The target is a bacterial branched-chain amino acid aminotransferase, and the binder is a nanobody. Its site combines helices, strands and loops, with a hydrophobic patch bordered by charged side chains. Every structure and effect on binding described here comes from computation, not experiment.

Target sequence: MFALLPIPNASEGRLALMTQQTTFSLEPNPNALDAATREALMRDPAFGRVFTDHMVTITWREGQGWQDAKVTARKPFSIDPACSVLHYGQEIFEGMKAYRGADGAVTLFRPLENARRFQASAKRMAMPALPESLFLEAIEQLVRVDQAWVPHGSGSLYLRPFMFANEVFLGIKPAFLASSRPPSLFSA

Starting nanobody: QVQLQESGGGLVQAGGSLRLSCAASGRTDDLLAMGWFRQAPGKEREFVAAISRYSRNTYDADSVKGRFAISRDNAKNTVYLQMNSLKPEDTAVYYCAATEGLLLYFRPSDMDYWGQGTQVTVSS

Structure prediction before any mutation:
Amino acid sequence: MFALLPIPNASEGRLALMTQQTTFSLEPNPNALDAATREALMRDPAFGRVFTDHMVTITWREGQGWQDAKVTARKPFSIDPACSVLHYGQEIFEGMKAYRGADGAVTLFRPLENARRFQASAKRMAMPALPESLFLEAIEQLVRVDQAWVPHGSGSLYLRPFMFANEVFLGIKPAFLASSRPPSLFSA
Amino acid sequence: QVQLQESGGGLVQAGGSLRLSCAASGRTDDLLAMGWFRQAPGKEREFVAAISRYSRNTYDADSVKGRFAISRDNAKNTVYLQMNSLKPEDTAVYYCAATEGLLLYFRPSDMDYWGQGTQVTVSS
Repeated sequence: MFALLPIPNASEGRLALMTQQTTFSLEPNPNALDAATREALMRDPAFGRVFTDHMVTITWREGQGWQDAKVTARKPFSIDPACSVLHYGQEIFEGMKAYRGADGAVTLFRPLENARRFQASAKRMAMPALPESLFLEAIEQLVRVDQAWVPHGSGSLYLRPFMFANEVFLGIKPAFLASSRPPSLFSA
Repeated sequence: QVQLQESGGGLVQAGGSLRLSCAASGRTDDLLAMGWFRQAPGKEREFVAAISRYSRNTYDADSVKGRFAISRDNAKNTVYLQMNSLKPEDTAVYYCAATEGLLLYFRPSDMDYWGQGTQVTVSS
């Protein structure tokens, strides 16, 4: 058994490593599309965008850090009308693709570069930086659960990591709460 | 580029143990996984074990599960393969490999960098 030892925030030592672990929970989509329906959608990308079955969310709370990492069925957010992103546009995003090679393997091109850009964007927008490890693990978990959506041949699965400020502002120094959500978008 | 250097191979009796090391040097900051493959004479190179550089996940081939354990020392850019309860069937050249890709599977064709290999021989 290991106890967490308090260390000053300026220290980069053992406390930072021992407090960053977040386990992604998995709640599989019970209504995931069957193979025939999915393949038909991927073969004939109609007028609207085709989304995959799942999404990943992680929440940041001031004073608590990154938490509640989970993979769930894709679903809408519930957002308060005073949510700061709707008023100040405080949000960031990335774009990346997963490909299926001729041998059936699914790969992503240089996902660490996307993770680093996401951090730089967060700093520019005065948002908390998502650790590279959490970014990469979120992408891995999403692609693993939805890898059947990666088309064969020349198409790809488009992934949209994004983060927005969802704090309700009512004061001069509002408490800051943000979440990071990589979307799964099919793009061919 | 990235250079990988294996060490720790040798001759051991069945039931014995060896510990392989793989030190990575060069532009290692972009590596996302490191691991081990092996190739016995006349056979294709096969996956043994791998470790994520960004999560706690490790991965084992079924043939070595429970006997081999992979670990890392990030300060030294080194991964280790602890091989216990060795069998003559474990005789092979063991190769360190690394990738900058995020892989769902660990196949030789998906690895970006390879070491020179170290011989492991298990005698009966």

Residues are numbered sequentially along each chain, not by an antibody scheme. Each design is compared with the parent sequence, meaning the best so far.

The binder's Asp29, in CDR1, makes a backbone hydrogen bond to target Arg116. True or false: D29N weakens binding?

Result: False; predicted binding barely moves, and the parent sequence stays. The pose shifts, leaving Asn29 just grazing target Leu112 and Arg116, so that hydrogen bond seems dispensable.

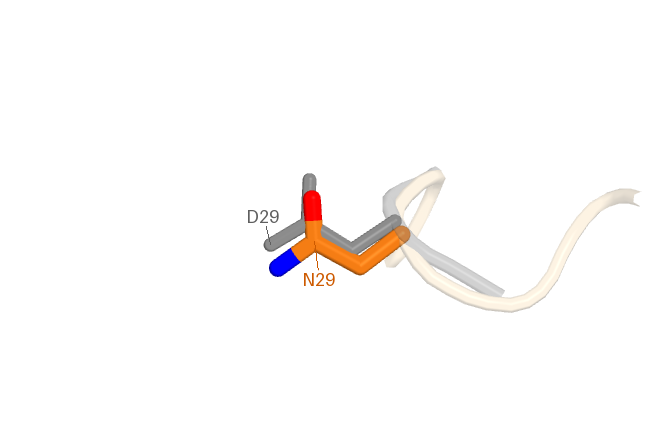
D29N, with the old side chain gray and the new orange; target residues, blue in other close-ups, are too distant to appear. Dashes in these pictures mark polar contacts in a single prediction; only those that persist from model to model count as bonds in the text.

In CDR3, the binder's Leu102 nestles against target Leu108, Pro111, Leu136, Ile139 and Glu140. Does L102A compromise recognition?

Result: Yes, predicted recognition suffers badly, and the swap is dropped. The design has no reliable pose to inspect, but alanine is probably too small to fill this largely hydrophobic patch.

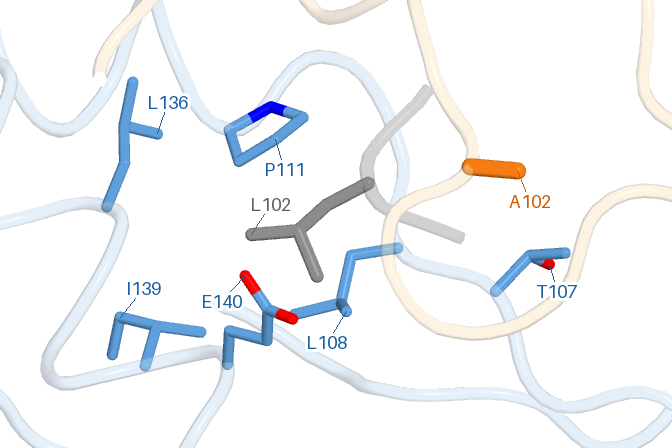
L102A laid onto the parent pose, with target Leu108, Pro111, Leu136, Ile139 and Glu140.

The binder's Ser109, also in CDR3, has no lasting contact with the target. What does S109E do to the bound state?

Result: The modelled bound state is stabilised, and this design becomes the parent sequence. Glu109 sits near target Asp103, a like charge, which cannot explain the gain. The shifted pose may: binder Glu100 gains a salt bridge to target Arg110, binder Leu102 pairs backbones with target Leu108, and binder Leu103 meets target Thr107. In exchange, binder Leu102 leaves target Leu136, and binder Leu104 loses its backbone hydrogen bond to target Arg144.

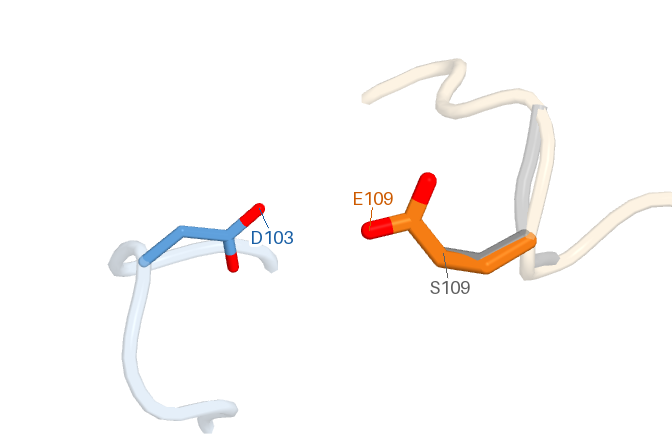
S109E beside target Asp103, with the old binder laid onto the new pose.

The binder's Tyr105, in CDR3, now rests against target Leu15, Ala105 and Val106 and hydrogen-bonds to Gln147. Should we worry that Y105D will hurt binding?

Result: Yes, binding is predicted to worsen sharply, so tyrosine stays. Asp105 only brushes target Gln147, the pose moves, and the salt bridge to target Arg110 disappears. A short, charged side chain likely cannot replace the ring against these nonpolar neighbours.

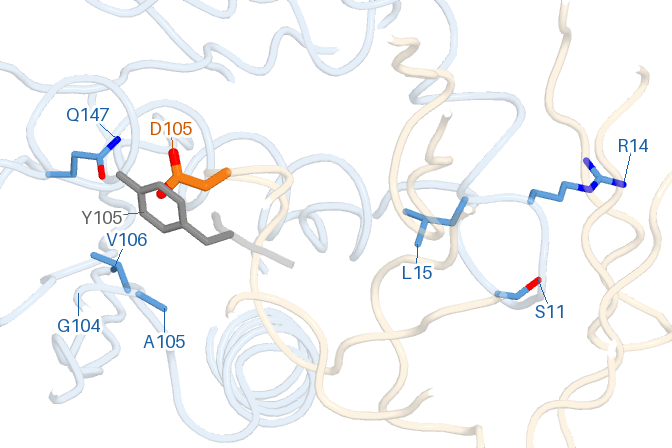
Y105D among target Leu15, Ala105, Val106 and Gln147.

In this parent sequence, binder Asp29 only skims target Leu112 and Arg116. Would D29S make the complex more or less stable?

Result: About equally stable, by prediction, and the swap is not kept. Serine skims the same residues. Binder Asn57 and Thr58 pick up contacts with target Gln20 and Thr19, respectively, without evident benefit.

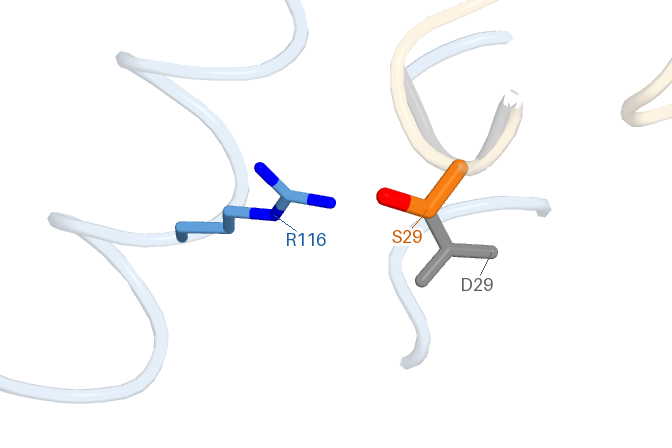
D29S near target Arg116.

Binder Tyr105 offers a ring to target Leu15, Ala105 and Val106, and a hydrogen bond to Gln147. True or false: Y105F, which removes only the hydroxyl, weakens binding?

Result: True, predicted binding becomes much weaker, and the swap is discarded. Phe105 leaves those partners for target Leu5, and the salt bridge to target Arg110 is lost. The hydroxyl may be what holds the ring in place.

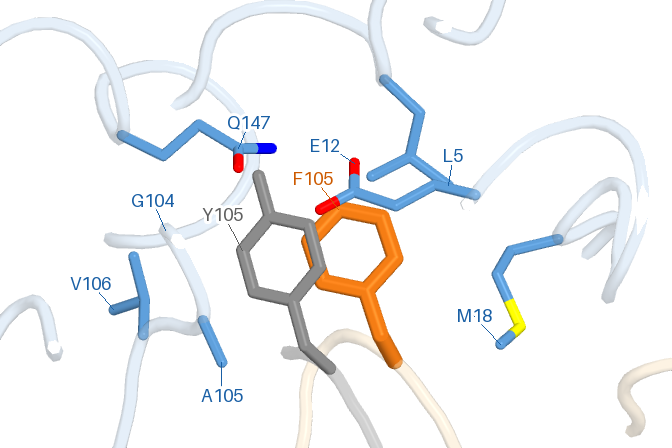
Y105F with target Leu5, Ala105, Val106 and Gln147.

In CDR2, the binder's Ser55 lies against target Glu137, on a helix. Does S55P compromise recognition?

Result: Yes, severely in the prediction, so serine stays. Pro55 hardly reaches target Glu137 and Glu140, and neighbouring binder Tyr54 loses its packing against the former and its hydrogen bond to the latter. Proline's rigid backbone may distort the loop. Binder Arg53 also comes near target Arg116, a possible repulsion.

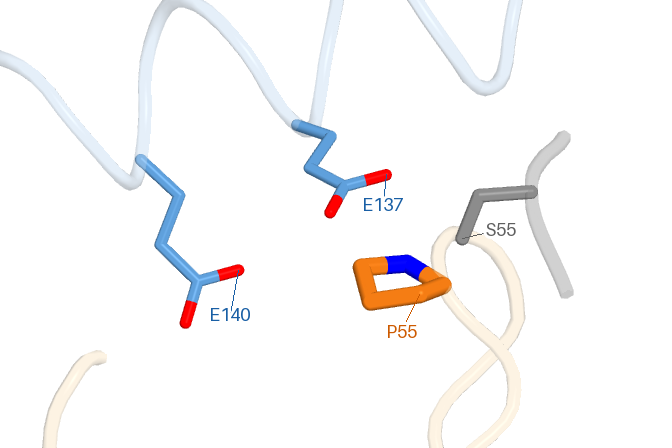
S55P beside target Glu137 and Glu140.

Y105G removes the whole binder side chain that lies against target Leu15, Ala105 and Val106 and bonds to Gln147. How does the bound state respond?

Result: It is predicted to be greatly destabilised, and the parent sequence stands. Gly105 keeps no steady contact, and in the shifted pose binder Asp30 and Leu32 come away from target Leu112. Losing an anchor in CDR3 apparently unsettles CDR1 too.

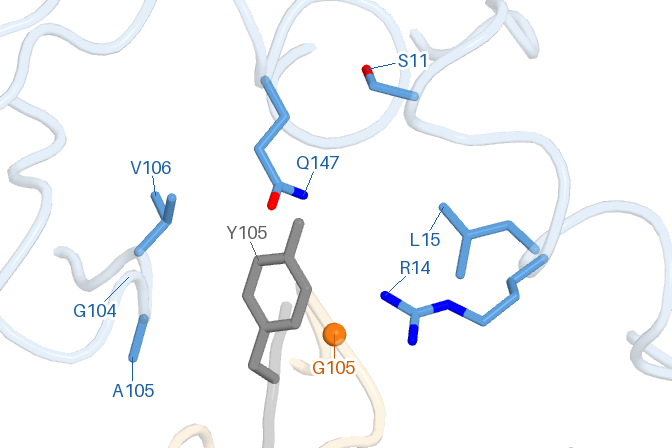
Y105G with target Leu15, Ala105, Val106 and Gln147.

The binder's Phe106, in CDR3, makes no consistent contact with the target. Is F106H any cause for worry?

Result: Yes, binding is predicted to be far worse, and phenylalanine stays. No dependable pose emerges, and the contacts do not explain the loss. One possibility is that the hydrophobic ring supports the loop from within the nanobody.

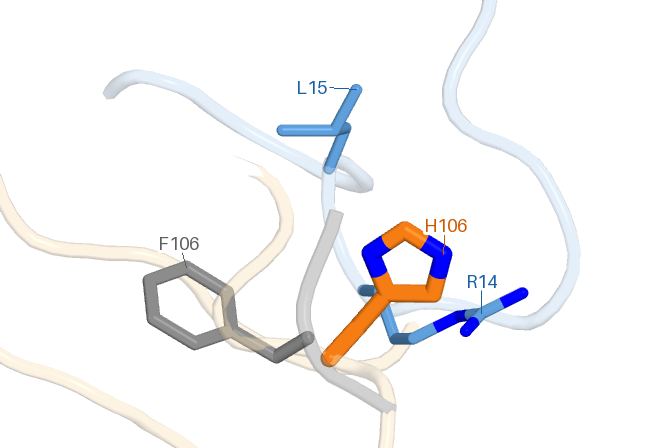
F106H laid onto the parent pose, near target Arg14 and Leu15.

Binder Leu102 pairs backbones with target Leu108 and presses against Leu108, Pro111, Ile139 and Glu140. With L102I, would the complex be more or less stable?

Result: More stable, as modelled, and the swap joins S109E in the parent sequence. Ile102 keeps those contacts and adds target Leu136. Unlike alanine, isoleucine preserves the hydrophobic bulk, and its different branching seems to fit the patch better.

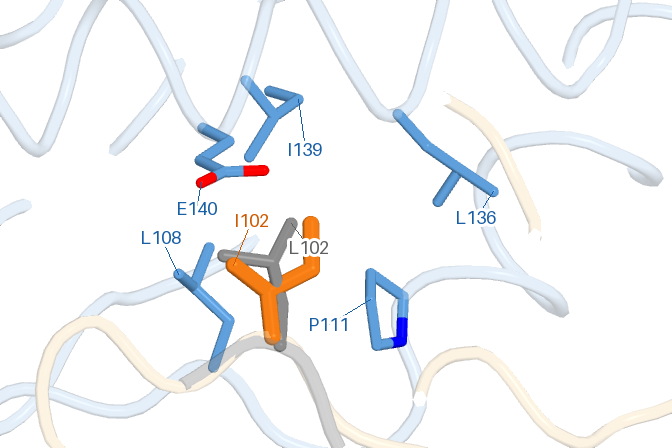
L102I among target Leu108, Pro111, Leu136, Ile139 and Glu140.

Binder Asp29 still makes only glancing contact with target Leu112 and Arg116. True or false: D29S weakens binding in this new parent sequence?

Result: True, predicted binding is weaker, so aspartate stays. Serine's contacts are just as faint and do not explain the loss, though the pose shifts. The same swap was neutral earlier, which suggests that its effect depends on the surrounding sequence.

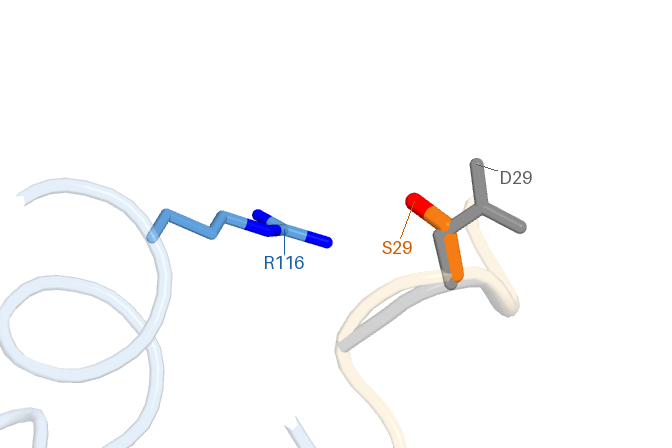
D29S near target Arg116, with the old binder laid onto the new pose.

Next door in CDR1, binder Asp30 leans on target Leu112 and forms a salt bridge with Arg116. Does D30H compromise recognition?

Result: Yes, computed recognition falls steeply, and the swap is rejected. His30 still meets target Leu112 but offers Arg116 only a hydrogen bond. The pose shifts, breaking the salt bridge to target Arg110 and the backbone pairing with target Leu108. The negative charge probably helps position the binder.

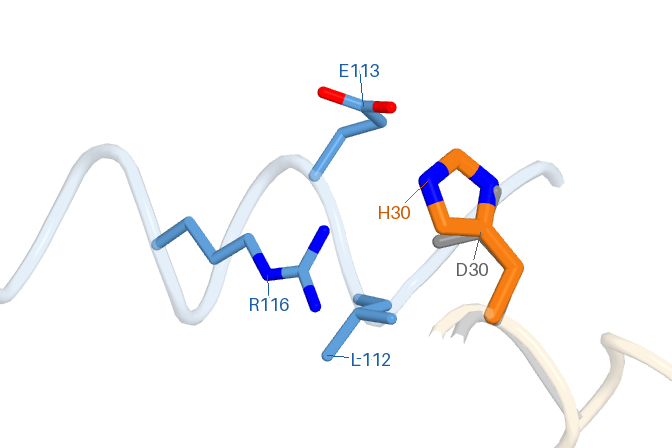
D30H with target Leu112, Glu113 and Arg116, the old binder laid onto the new pose.

Binder Tyr105 now touches target Ala105 and retains its hydrogen bond to Gln147. What does Y105G do to the bound state in this parent sequence?

Result: The modelled bound state is again strongly destabilised, and tyrosine is kept. Glycine finds no lasting partner, and binder Ile102 and Leu104 lose their backbone bonds to target Leu108 and Val106. The tyrosine likely helps keep this stretch of CDR3 aligned.

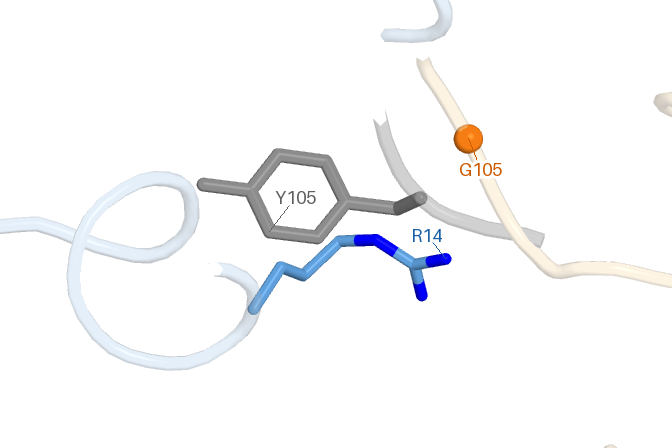
Y105G near target Arg14, with the old binder laid onto the new pose.

Back in CDR2, binder Ser55 still sits against target Glu137. Should S55N worry us?

Result: No, it seems to leave predicted binding alone, and the parent sequence is unchanged. Asn55 hydrogen-bonds to target Glu140 instead, while binder Asp110 gains contact with target Thr107 and binder Ile102 loses target Ile139. These trades may cancel, and asparagine presumably spares the loop the constraint of proline.

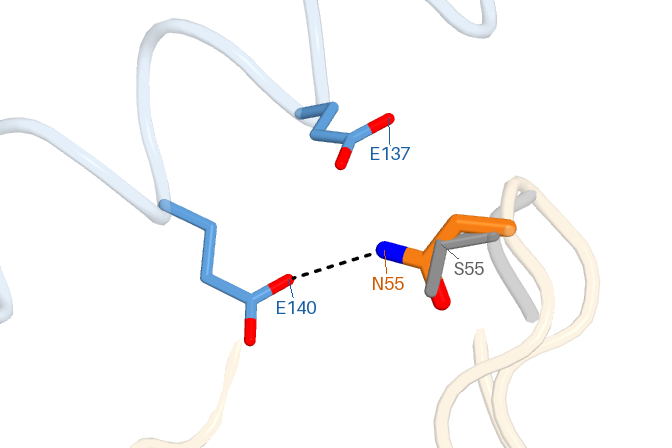
S55N beside target Glu137 and Glu140, with the old binder laid onto the new pose.

The binder's Gly101, in CDR3, scarcely meets target Leu108, Arg110 and Pro111. Would G101N leave the complex more or less stable?

Result: More stable, by prediction, and the swap is kept. Asn101 settles against target Thr107 and Phe109 and hydrogen-bonds to the backbone of Arg110. Its side chain appears to fill unused space while giving the target's loop a polar partner.

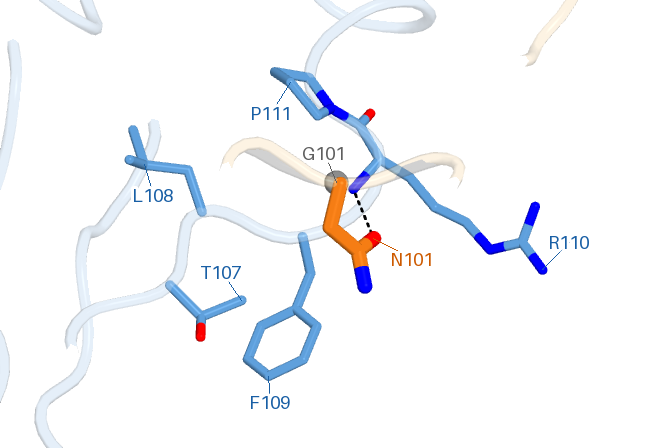
G101N with target Thr107, Leu108, Phe109, Arg110 and Pro111.

The best design overall combines S109E, L102I and G101N, and is predicted to bind far better than the starting nanobody, with a confidently modelled interface.

Final sequence: QVQLQESGGGLVQAGGSLRLSCAASGRTDDLLAMGWFRQAPGKEREFVAAISRYSRNTYDADSVKGRFAISRDNAKNTVYLQMNSLKPEDTAVYYCAATENILLYFRPEDMDYWGQGTQVTVSS

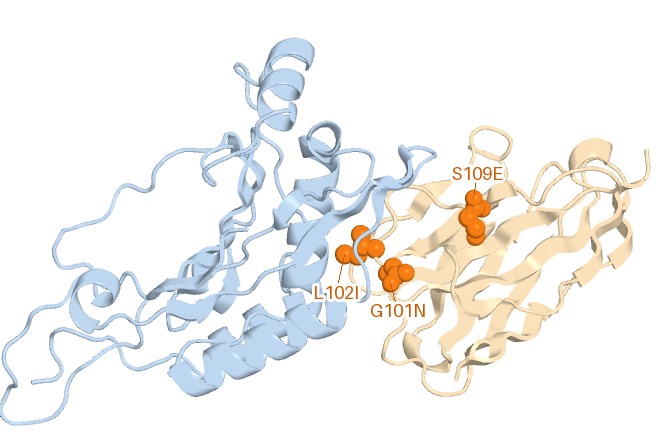
The final complex, target pale blue and binder pale orange, with the G101N, L102I and S109E side chains as orange spheres.

For this target, the predictions favour a CDR3 that pairs its backbone with target Val106 and Leu108. Binder position 102 wants a bulky aliphatic side chain for the hydrophobic patch, with isoleucine ahead of leucine. Position 101 benefits from asparagine, and 105 wants tyrosine, hydroxyl included, to reach target Gln147. Glutamate at binder position 109 helps, perhaps through a pose that brings binder Glu100 to target Arg110.

Around that core, the predictions favour aspartate at binder position 30, opposite target Arg116, and serine or asparagine at 55, beside the binder's Tyr54 and its hydrogen bond to target Glu140. In the binder, they argue against shrinking 102, replacing Tyr105, proline at 55, and histidine at 30 or 106. Even residues with little target contact, such as the binder's Asp29 and Phe106, are not automatically free to change.